# Shaping a helical minibinder against ribosome-recycling factor

The starting design is a 65-residue minibinder that sets three helices against ribosome-recycling factor from Mycoplasma capricolum subsp. capricolum. All structures and binding outcomes here are computed predictions, not experimental measurements.

Target: MTDLILKNAELQMKETIDAYVIHLRQIRTGKASGAILDKVMVNYYGSLMPLNQISQITTPEPNLIIIKPYDRNVITEAVGAIHKADLGLNPISDATLIRIPIAPLTEDVRKNLVKKVHKELEGYKIRIRNIRRDAIDEIKKVENISKDLISDNEDKIQQITDKFIKQLDDLTKEKERELMTI

Starting design: MTLEEERQMQKKLRKDFNEEEFAEFKQHLEPLLDAKTAEERAELRAQMREQLEIWKARIEARKAQ

In silico complex, binder last:
């Protein structure tokens, strides 16, 4: 019973980390990355296809994404799909490829994004601590549980909590580094 | 359904689980912990979400008797 409570708490904390990773990915760093286009779907000869499956996508410079469709005939559809995705991008096409300039972030915008990331970090830490609290409450309600076993499980959940708090901190440091570079 | 809503639903349902339902919960939980890719985890999470609805229906039926 206690092992199940601890495993469930660990999963819930892992899911909280997953959500934070997804959230941090949505915060633009001003660096060109093919990942910004992962959700773009193109009408490819009547079928919706991910842009990254029908094109070579490269970032030759930090401020530029190059998209080279394998079939030049779909360039117009690809440009339209990028616009429809409403990502705030300005694709510029020619006969063979699509260029997307990525504007660098101003220092003031970068500073505000760093503040936002740290504020959100505290929210995710609260979620982790609430999961710990609920697990401890459940452990204490287990029938015929000894005080020694409660203490052992409280120590285990604290170790798990500390691990995921550290992961949140490390993810935040990496994102902050990305925002402060370029 | 948000992760927090799902967490609260699971917590509420677990209070009324019988031994079979706890065993089923363990069977769904362990693969989620071991999942190595975002795609694998997402599929297993969807299966857990479906299973939560099944448990809800069983528990409600049991309480109506």
């Amino acid at each position: 019973m206690t092992d199940l409570i601890l495993k469930n708490a660990e999963l819930q904390m892992k899911e909280t980390i997953d959500a934070y990773v997804i959230h941090l990915r949505q915060i633009r760093t001003g660096k060109a990355s093919g990942a910004i286009l992962d959700k773009v779907m193109v009408n490819y000869y009547g079928s919706l296809m991910p842009l990254n499956q029908i094109s070579q996508i490269t970032t030759p410079e930090p401020n530029l994404i190059i998209i080279k469709p394998y079939d030049r005939n779909v360039i117009t559809e690809a440009v339209g799909a990028i616009h429809k995705a409403d990502l705030g991008l300005n694709p510029i096409s020619d006969a063979t490829l699509i260029r997307i300039p990525i504007a660098p972030l101003t220092e003031d915008v970068r500073k505000n994004l760093v503040k936002k990331v740290h504020k959100e970090l505290e929210g995710y830490k609260i979620r982790i601590r609430n999961i710990r609290r609920d697990a401890i409450d459940e452990i204490k309600k287990v029938e015929n549980i000894s005080k020694d076993l409660i203490s052992d499980n409280e120590d285990k959940i604290q170790q798990i909590t500390d691990k995921f708090i550290k992961q949140l901190d490390d993810l935040t440091k990496e994102k902050e580094r990305e925002l402060m570079t370029i | 359904m948000t992760l927090e809503e799902e967490r609260q639903m699971q917590k509420k349902l677990r209070k009324d689980f019988n031994e079979e339902e706890f065993a089923e919960f363990k069977q769904h939980l362990e693969p989620l912990l071991d999942a190595k890719t975002a795609e694998e985890r997402a599929e297993l999470r969807a299966q857990m979400r479906e299973q939560l609805e099944i448990w809800k229906a069983r528990i409600e039926a049991r309480k109506a008797q």

Binder helix 2 lays F25, L29, L32 and L33 along target L4, K7, N8 and L11. From helix 1, L3 rests on target E15, Q10 hydrogen-bonds to target N8 and Q12, R7 and K11 pair with target D134, and R14 pairs with target E138. From helix 3, R41 and R45 form salt bridges with target D18, and R45 also reaches target E15.

Each candidate is made from the incumbent, the best design so far, and compared with it. Substitutions always refer to the binder.

## The central contacts and helix 1

Problem: Is L29→M + R41→K something I'd regret ordering?

Solution: Probably; predicted binding gets far worse. Binder L29 lies against target K7, N8 and L11, while R41 pairs with target D18. The candidate has no reliable pose, so its contacts are unknown, and neither substitution can be blamed alone.

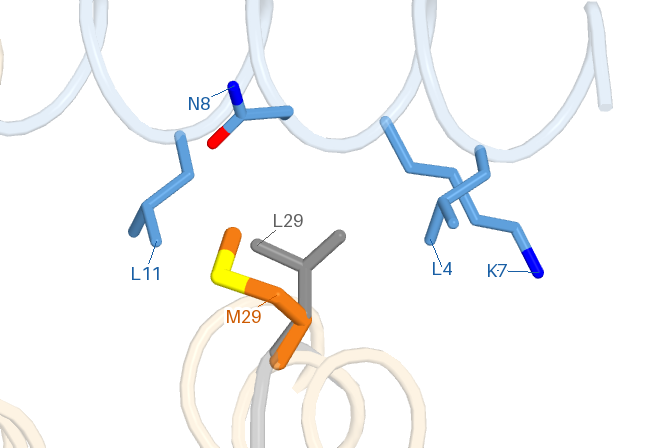
L29→M is overlaid on the earlier pose, with the old side chain gray, the new one orange, and target L4, K7, N8 and L11 blue. In every panel, a dashed line is a polar contact in that particular model; the text goes by what most predictions agree on, which may be fewer bonds.

Problem: Should I expect R14→L to boost binding?

Solution: No, expect a decline. The salt bridge to target E138 disappears, and the binder adopts a different pose in which leucine only grazes target I22. The charge pair probably helps hold helix 1 in place.

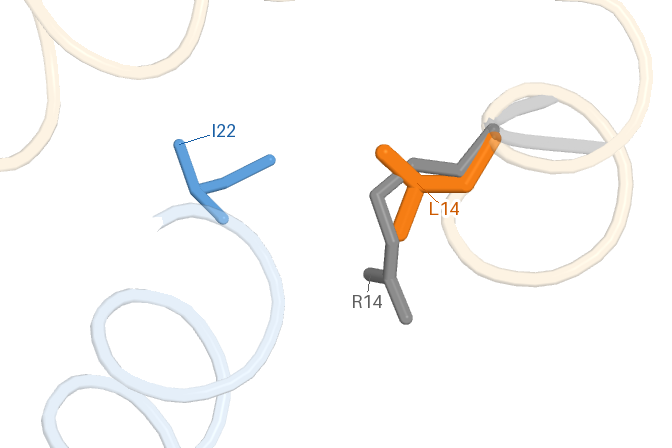
R14→L is shown near target I22, with the old binder overlaid on the new pose.

Problem: How would you characterise the effect of L3→I + R7→Y?

Solution: Unfavourable: modelled binding suffers. Isoleucine scarcely reaches target E15, where leucine sat. Tyrosine keeps arginine's contact with target Q12 but loses I131 and the D134 salt bridge, and binder Q10 loses its hydrogen bond to target Q12. Either substitution could be responsible.

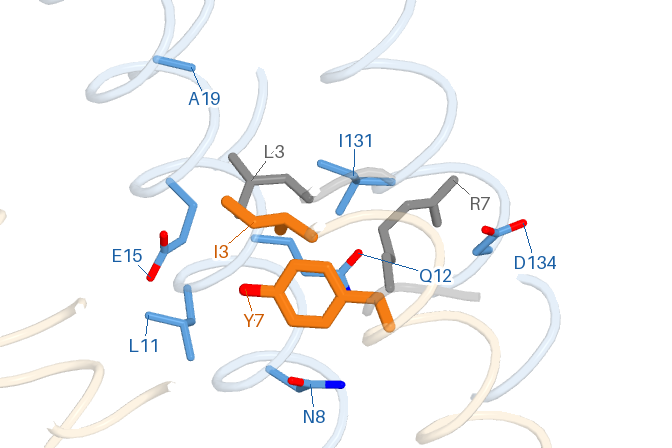
L3→I + R7→Y appears with target N8, L11, Q12, E15, A19, I131 and D134.

Problem: Does R14→Y compromise binding relative to the incumbent?

Solution: Yes, severely, according to the prediction. The pose changes, and tyrosine lies against target D18 and hydrogen-bonds to it, in place of arginine's salt bridge to E138. Both uncharged replacements relocate the binder, which suggests that the positive charge matters here.

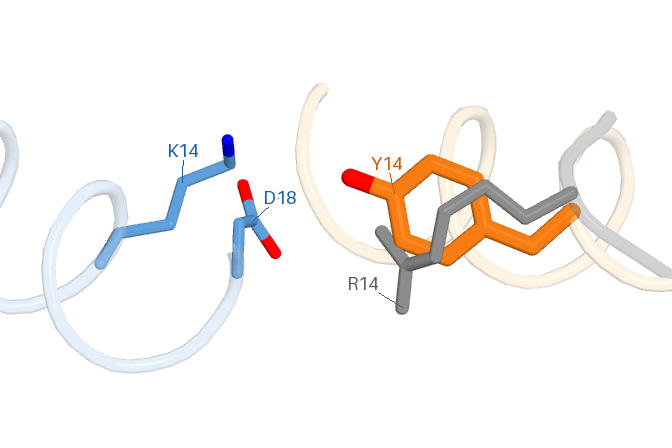
R14→Y is shown near target K14 and D18, with the old binder overlaid on the new pose.

Problem: Would L3→Y be preferred over the incumbent for engaging the target?

Solution: No, the incumbent is predicted to bind far better. Leucine rests on target E15, whereas the tyrosine candidate cannot be placed with confidence. The ring may be too bulky for this spot, though no dependable contacts confirm that.

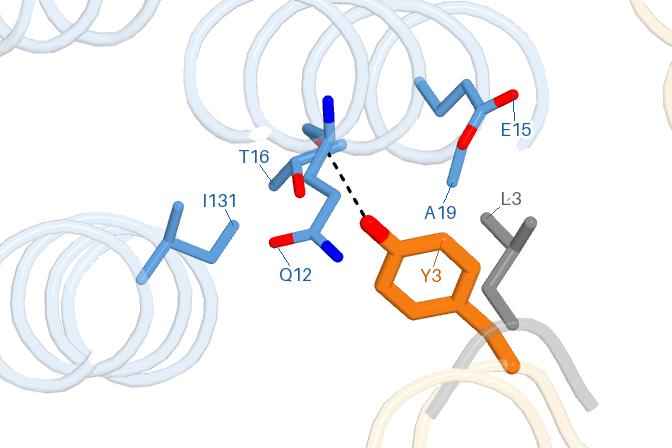
L3→Y appears with target Q12, E15, T16, A19 and I131.

## The rim of the interface

Problem: Would I regret ordering E30→I?

Solution: Probably; computed binding is much worse. Glutamate brushes target K7, while isoleucine makes no lasting contact and the pose shifts. Even a lightly touching acid may help orient the binder through its attraction to a nearby lysine.

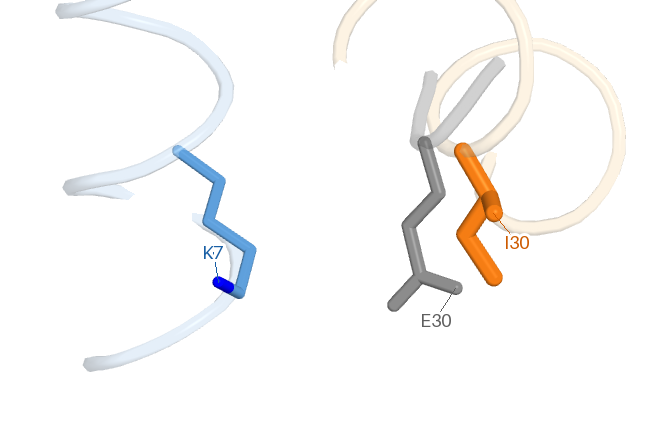
E30→I is drawn with target K7.

Problem: Is E40→D likely to boost binding?

Solution: Yes, a boost is predicted. Neither glutamate nor the shorter aspartate touches the target consistently from this helix 3 position, so the contacts do not explain the gain. E40→D is carried forward in the new incumbent.

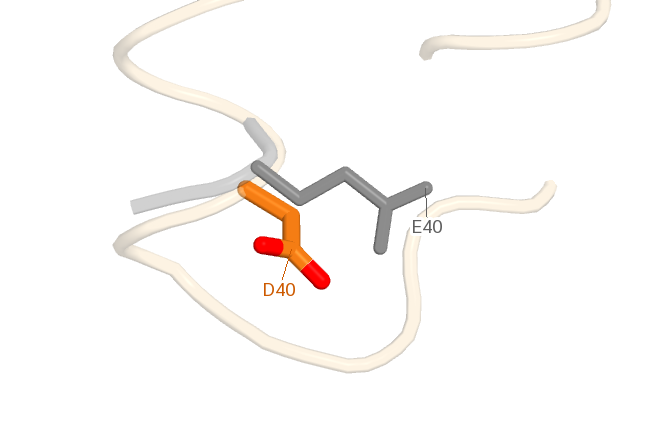
E40→D is shown with no target residue close enough to draw.

## The contact faces of helices 1 and 2

Problem: What is the effect of L3→V + L29→M on binding?

Solution: Very unfavourable: predicted binding falls sharply. The leucines meet target E15 and the K7, N8 and L11 patch respectively, and no trustworthy pose emerges once they are replaced. Both candidates with binder M29 fare badly, but each carries another substitution, so methionine's share is unclear.

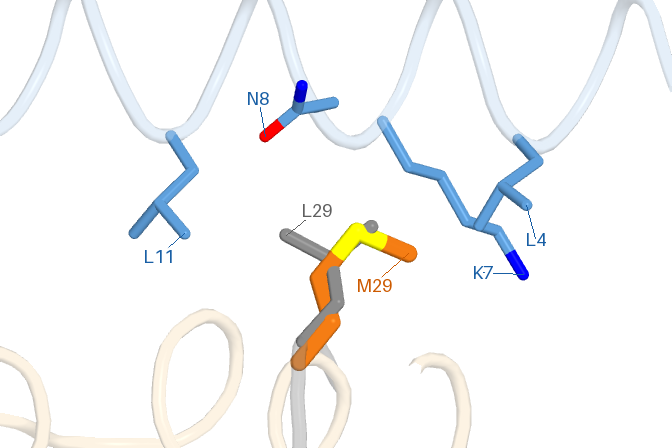
L29→M is drawn with target L4, K7, N8 and L11.

Problem: Does R7→S compromise binding?

Solution: Yes, the modelled loss is large. Serine hydrogen-bonds to target Q12 but gives up arginine's contacts with I131 and D134. Binder K11 loses its own D134 salt bridge and leans on target E138, Q10 loses its bond to target Q12, and R45 packs less against target E15. So short a side chain seems to unsettle the surrounding network.

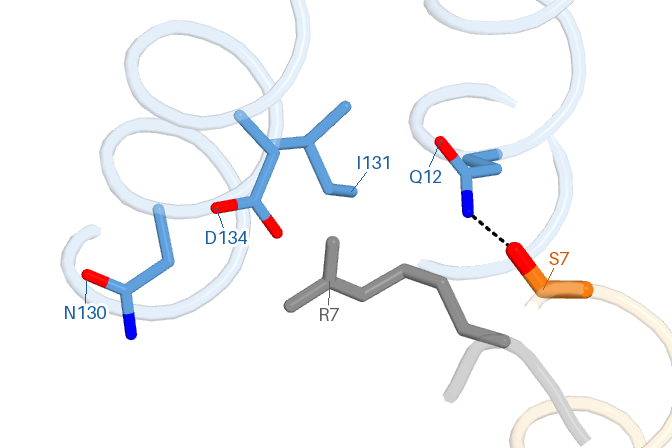
R7→S appears with target Q12, N130, I131 and D134.

Problem: Would L3→P + F22→R be preferred over the incumbent?

Solution: No, the incumbent is expected to bind better. Proline loses leucine's contact with target E15. In helix 2, arginine rests on target M1, where phenylalanine only skimmed L4. Proline may also disturb helix 1, but this candidate alone cannot separate the effects.

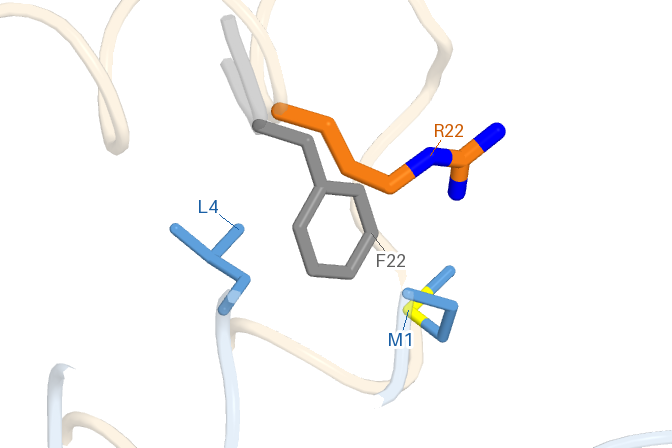
F22→R is drawn with target M1 and L4.

Problem: Is K11→V an order I'd regret?

Solution: Probably; predicted binding is far worse. Lysine forms a salt bridge from helix 1 to target D134, and with valine the binder finds no convincing placement. Valine is uncharged and less suited to helices, either of which could contribute.

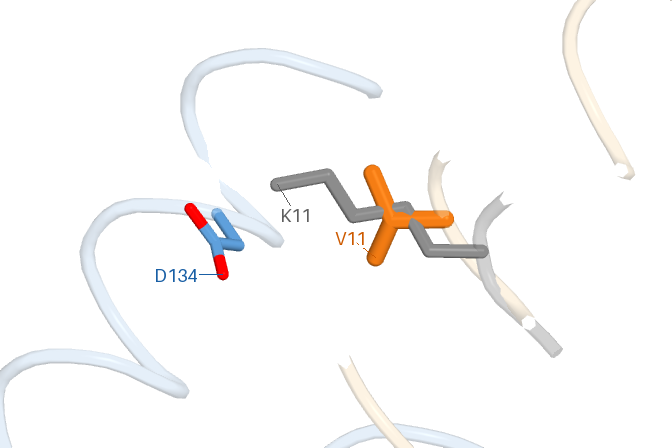
K11→V is shown with target D134.

## Around the target's N-terminus

Problem: Should I expect F22→R alone to boost binding?

Solution: No, expect about the same. Phenylalanine skims target L4, and arginine touches M1 and L4 only lightly, so little seems to be at stake. The incumbent stays. This points to L3→P as the likelier cause of the earlier pair's decline.

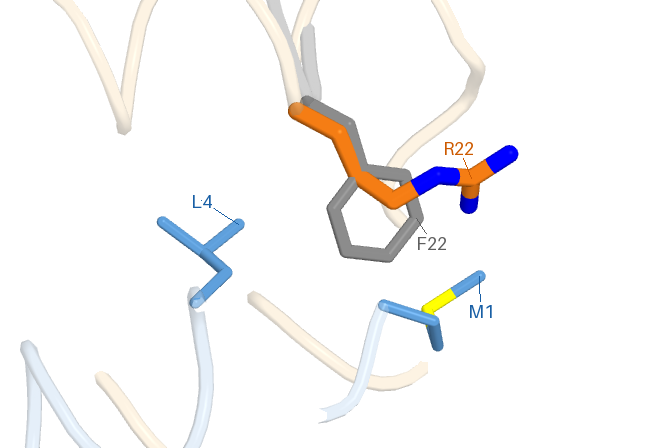
F22→R appears beside target M1 and L4.

Problem: How would you characterise F22→R + K26→D?

Solution: Favourable: computed binding improves. Aspartate keeps lysine's contact with target L4 and adds a salt bridge to K7, despite lying near the like-charged target D3. Binder R22 now settles against target M1 and L4. Elsewhere, binder R7 leaves target I131 and D134 to pair with E15, and Q10 loses its bond to target Q12.

Since F22→R alone is neutral, the charge reversal probably drives the gain, perhaps with arginine's help. Both substitutions are carried forward.

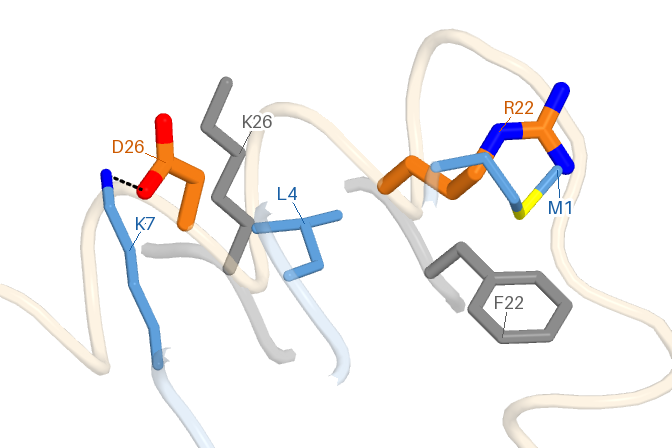
F22→R + K26→D is drawn with target M1, L4 and K7.

Problem: Does Q10→V compromise binding relative to the incumbent?

Solution: Yes, predicted binding drops steeply. Glutamine's hydrogen bond to target N8 is gone, valine finds no steady partner, and the pose shifts. Binder R22 slips off target L4 and F25 off target N8. Binder R7 swings from target E15 back to I131 and D134, and K11 also meets D134, without rescuing the candidate. The hydrogen bond plausibly keeps the helices aligned.

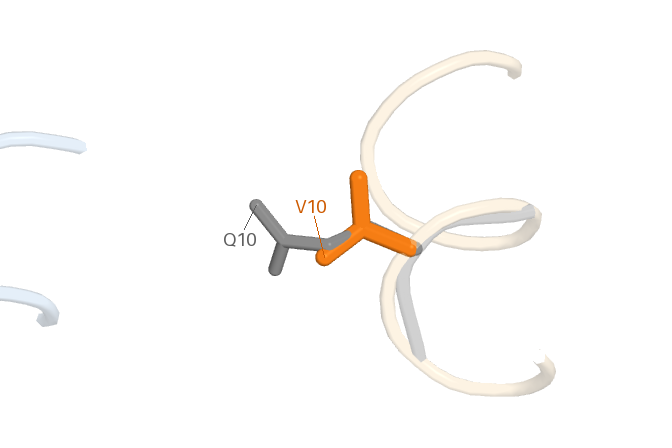
Q10→V is shown with the old binder overlaid on the new pose and no target residue near enough to draw.

## Helix 3 and the neighbouring helices

Problem: Would A38→P be preferred for engaging the target?

Solution: Yes, it is predicted to bind better. Alanine touches only target D18, while proline also covers V21 and I22. Its ring likely buries more nonpolar surface, and proline is often tolerated near the start of a helix. This candidate becomes the incumbent.

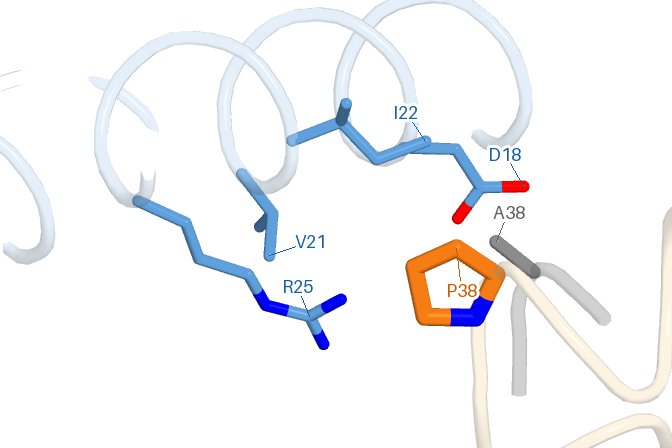
A38→P appears with target D18, V21, I22 and R25.

Problem: Would I regret ordering D26→E + R41→L?

Solution: Probably; modelled binding gets much worse. Glutamate preserves aspartate's contacts with target L4 and K7. Leucine lies on target E15 and D18 and removes a like charge beside K14, but sacrifices the D18 salt bridge. The backbone hydrogen bond to target K14 also moves from binder L33 to A35. The lost salt bridge is the likelier cause, though R41→L is not tested alone.

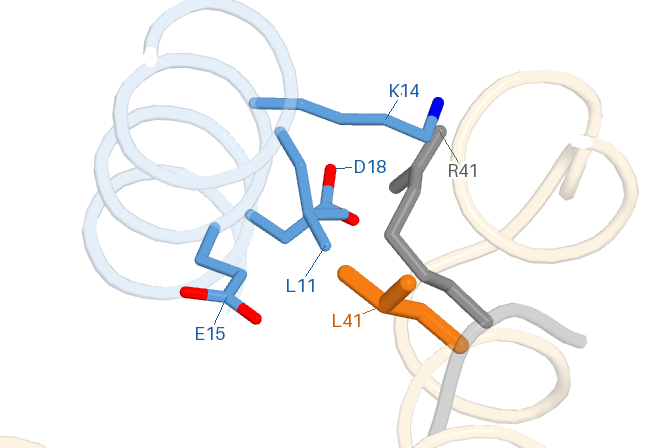
R41→L is drawn with target L11, K14, E15 and D18.

Problem: Can I expect a boost from F25→L?

Solution: No, expect little change. Leucine keeps the contact with target L4 but not N8, and binder L29 loses touch with target K7. The aromatic ring appears dispensable, but the incumbent stays.

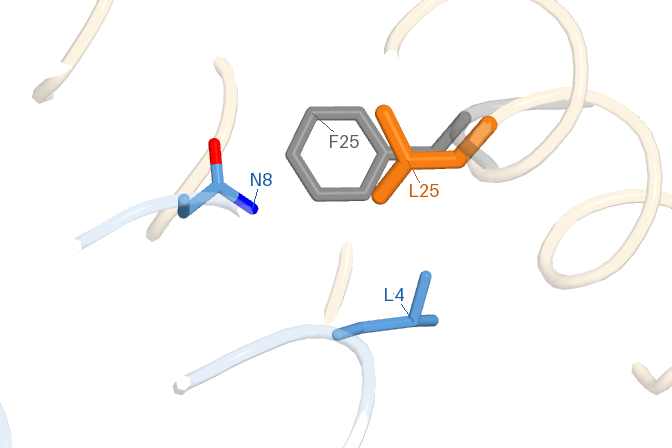
F25→L is shown with target L4 and N8.

Problem: What effect does R7→Q + D26→E have on binding?

Solution: Neutral: predicted binding is essentially unaltered, and the incumbent remains. Glutamine replaces arginine's salt bridge to target E15 with a hydrogen bond and no longer rests on Q12. Glutamate again keeps the contacts with target L4 and K7. Unless the effects cancel, both are tolerated, which casts further suspicion on R41→L.

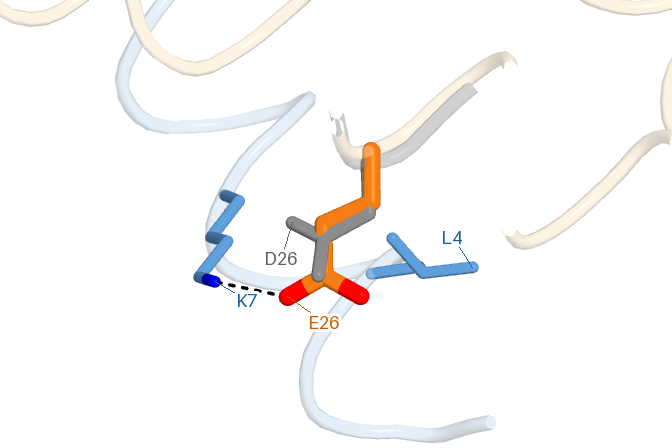
D26→E appears with target L4 and K7.

## The whole interface

The best design carries F22→R + K26→D + A38→P + E40→D. It is predicted to bind far better than the start, with a confidently modelled interface.

Final design: MTLEEERQMQKKLRKDFNEEERAEFDQHLEPLLDAKTPEDRAELRAQMREQLEIWKARIEARKAQ

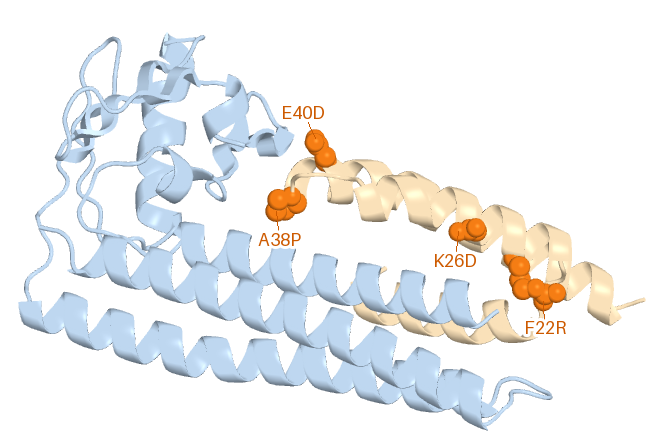
The final complex shows the target in pale blue and the binder in pale orange, with side chains that differ from the start as orange spheres.

The predictions favour a nonpolar strip along the target's first helix, supplied by binder F25, L29, L32 and L33, with leucine also acceptable at 25. Proline at binder position 38 extends the packing to target V21 and I22.

Around that strip, they favour complementary charges. Acids at binder positions 26 and 30 face target K7, and E39 faces target R25. Binder R14, R41 and R45 pair with target E138, D18 and E15 respectively. Binder position 10 suits glutamine, which hydrogen-bonds to target N8, and position 7 appears to suit a long polar side chain that reaches target E15. Aspartate is favoured at binder position 40 for no evident reason.

The predictions argue against swapping binder Q10, K11 or E30 for branched nonpolar residues, removing the charge at 14 and probably 41, or shrinking R7 to serine. They also favour keeping binder L3 and L29, since every candidate that alters them fares worse, although only L3→Y is tested alone.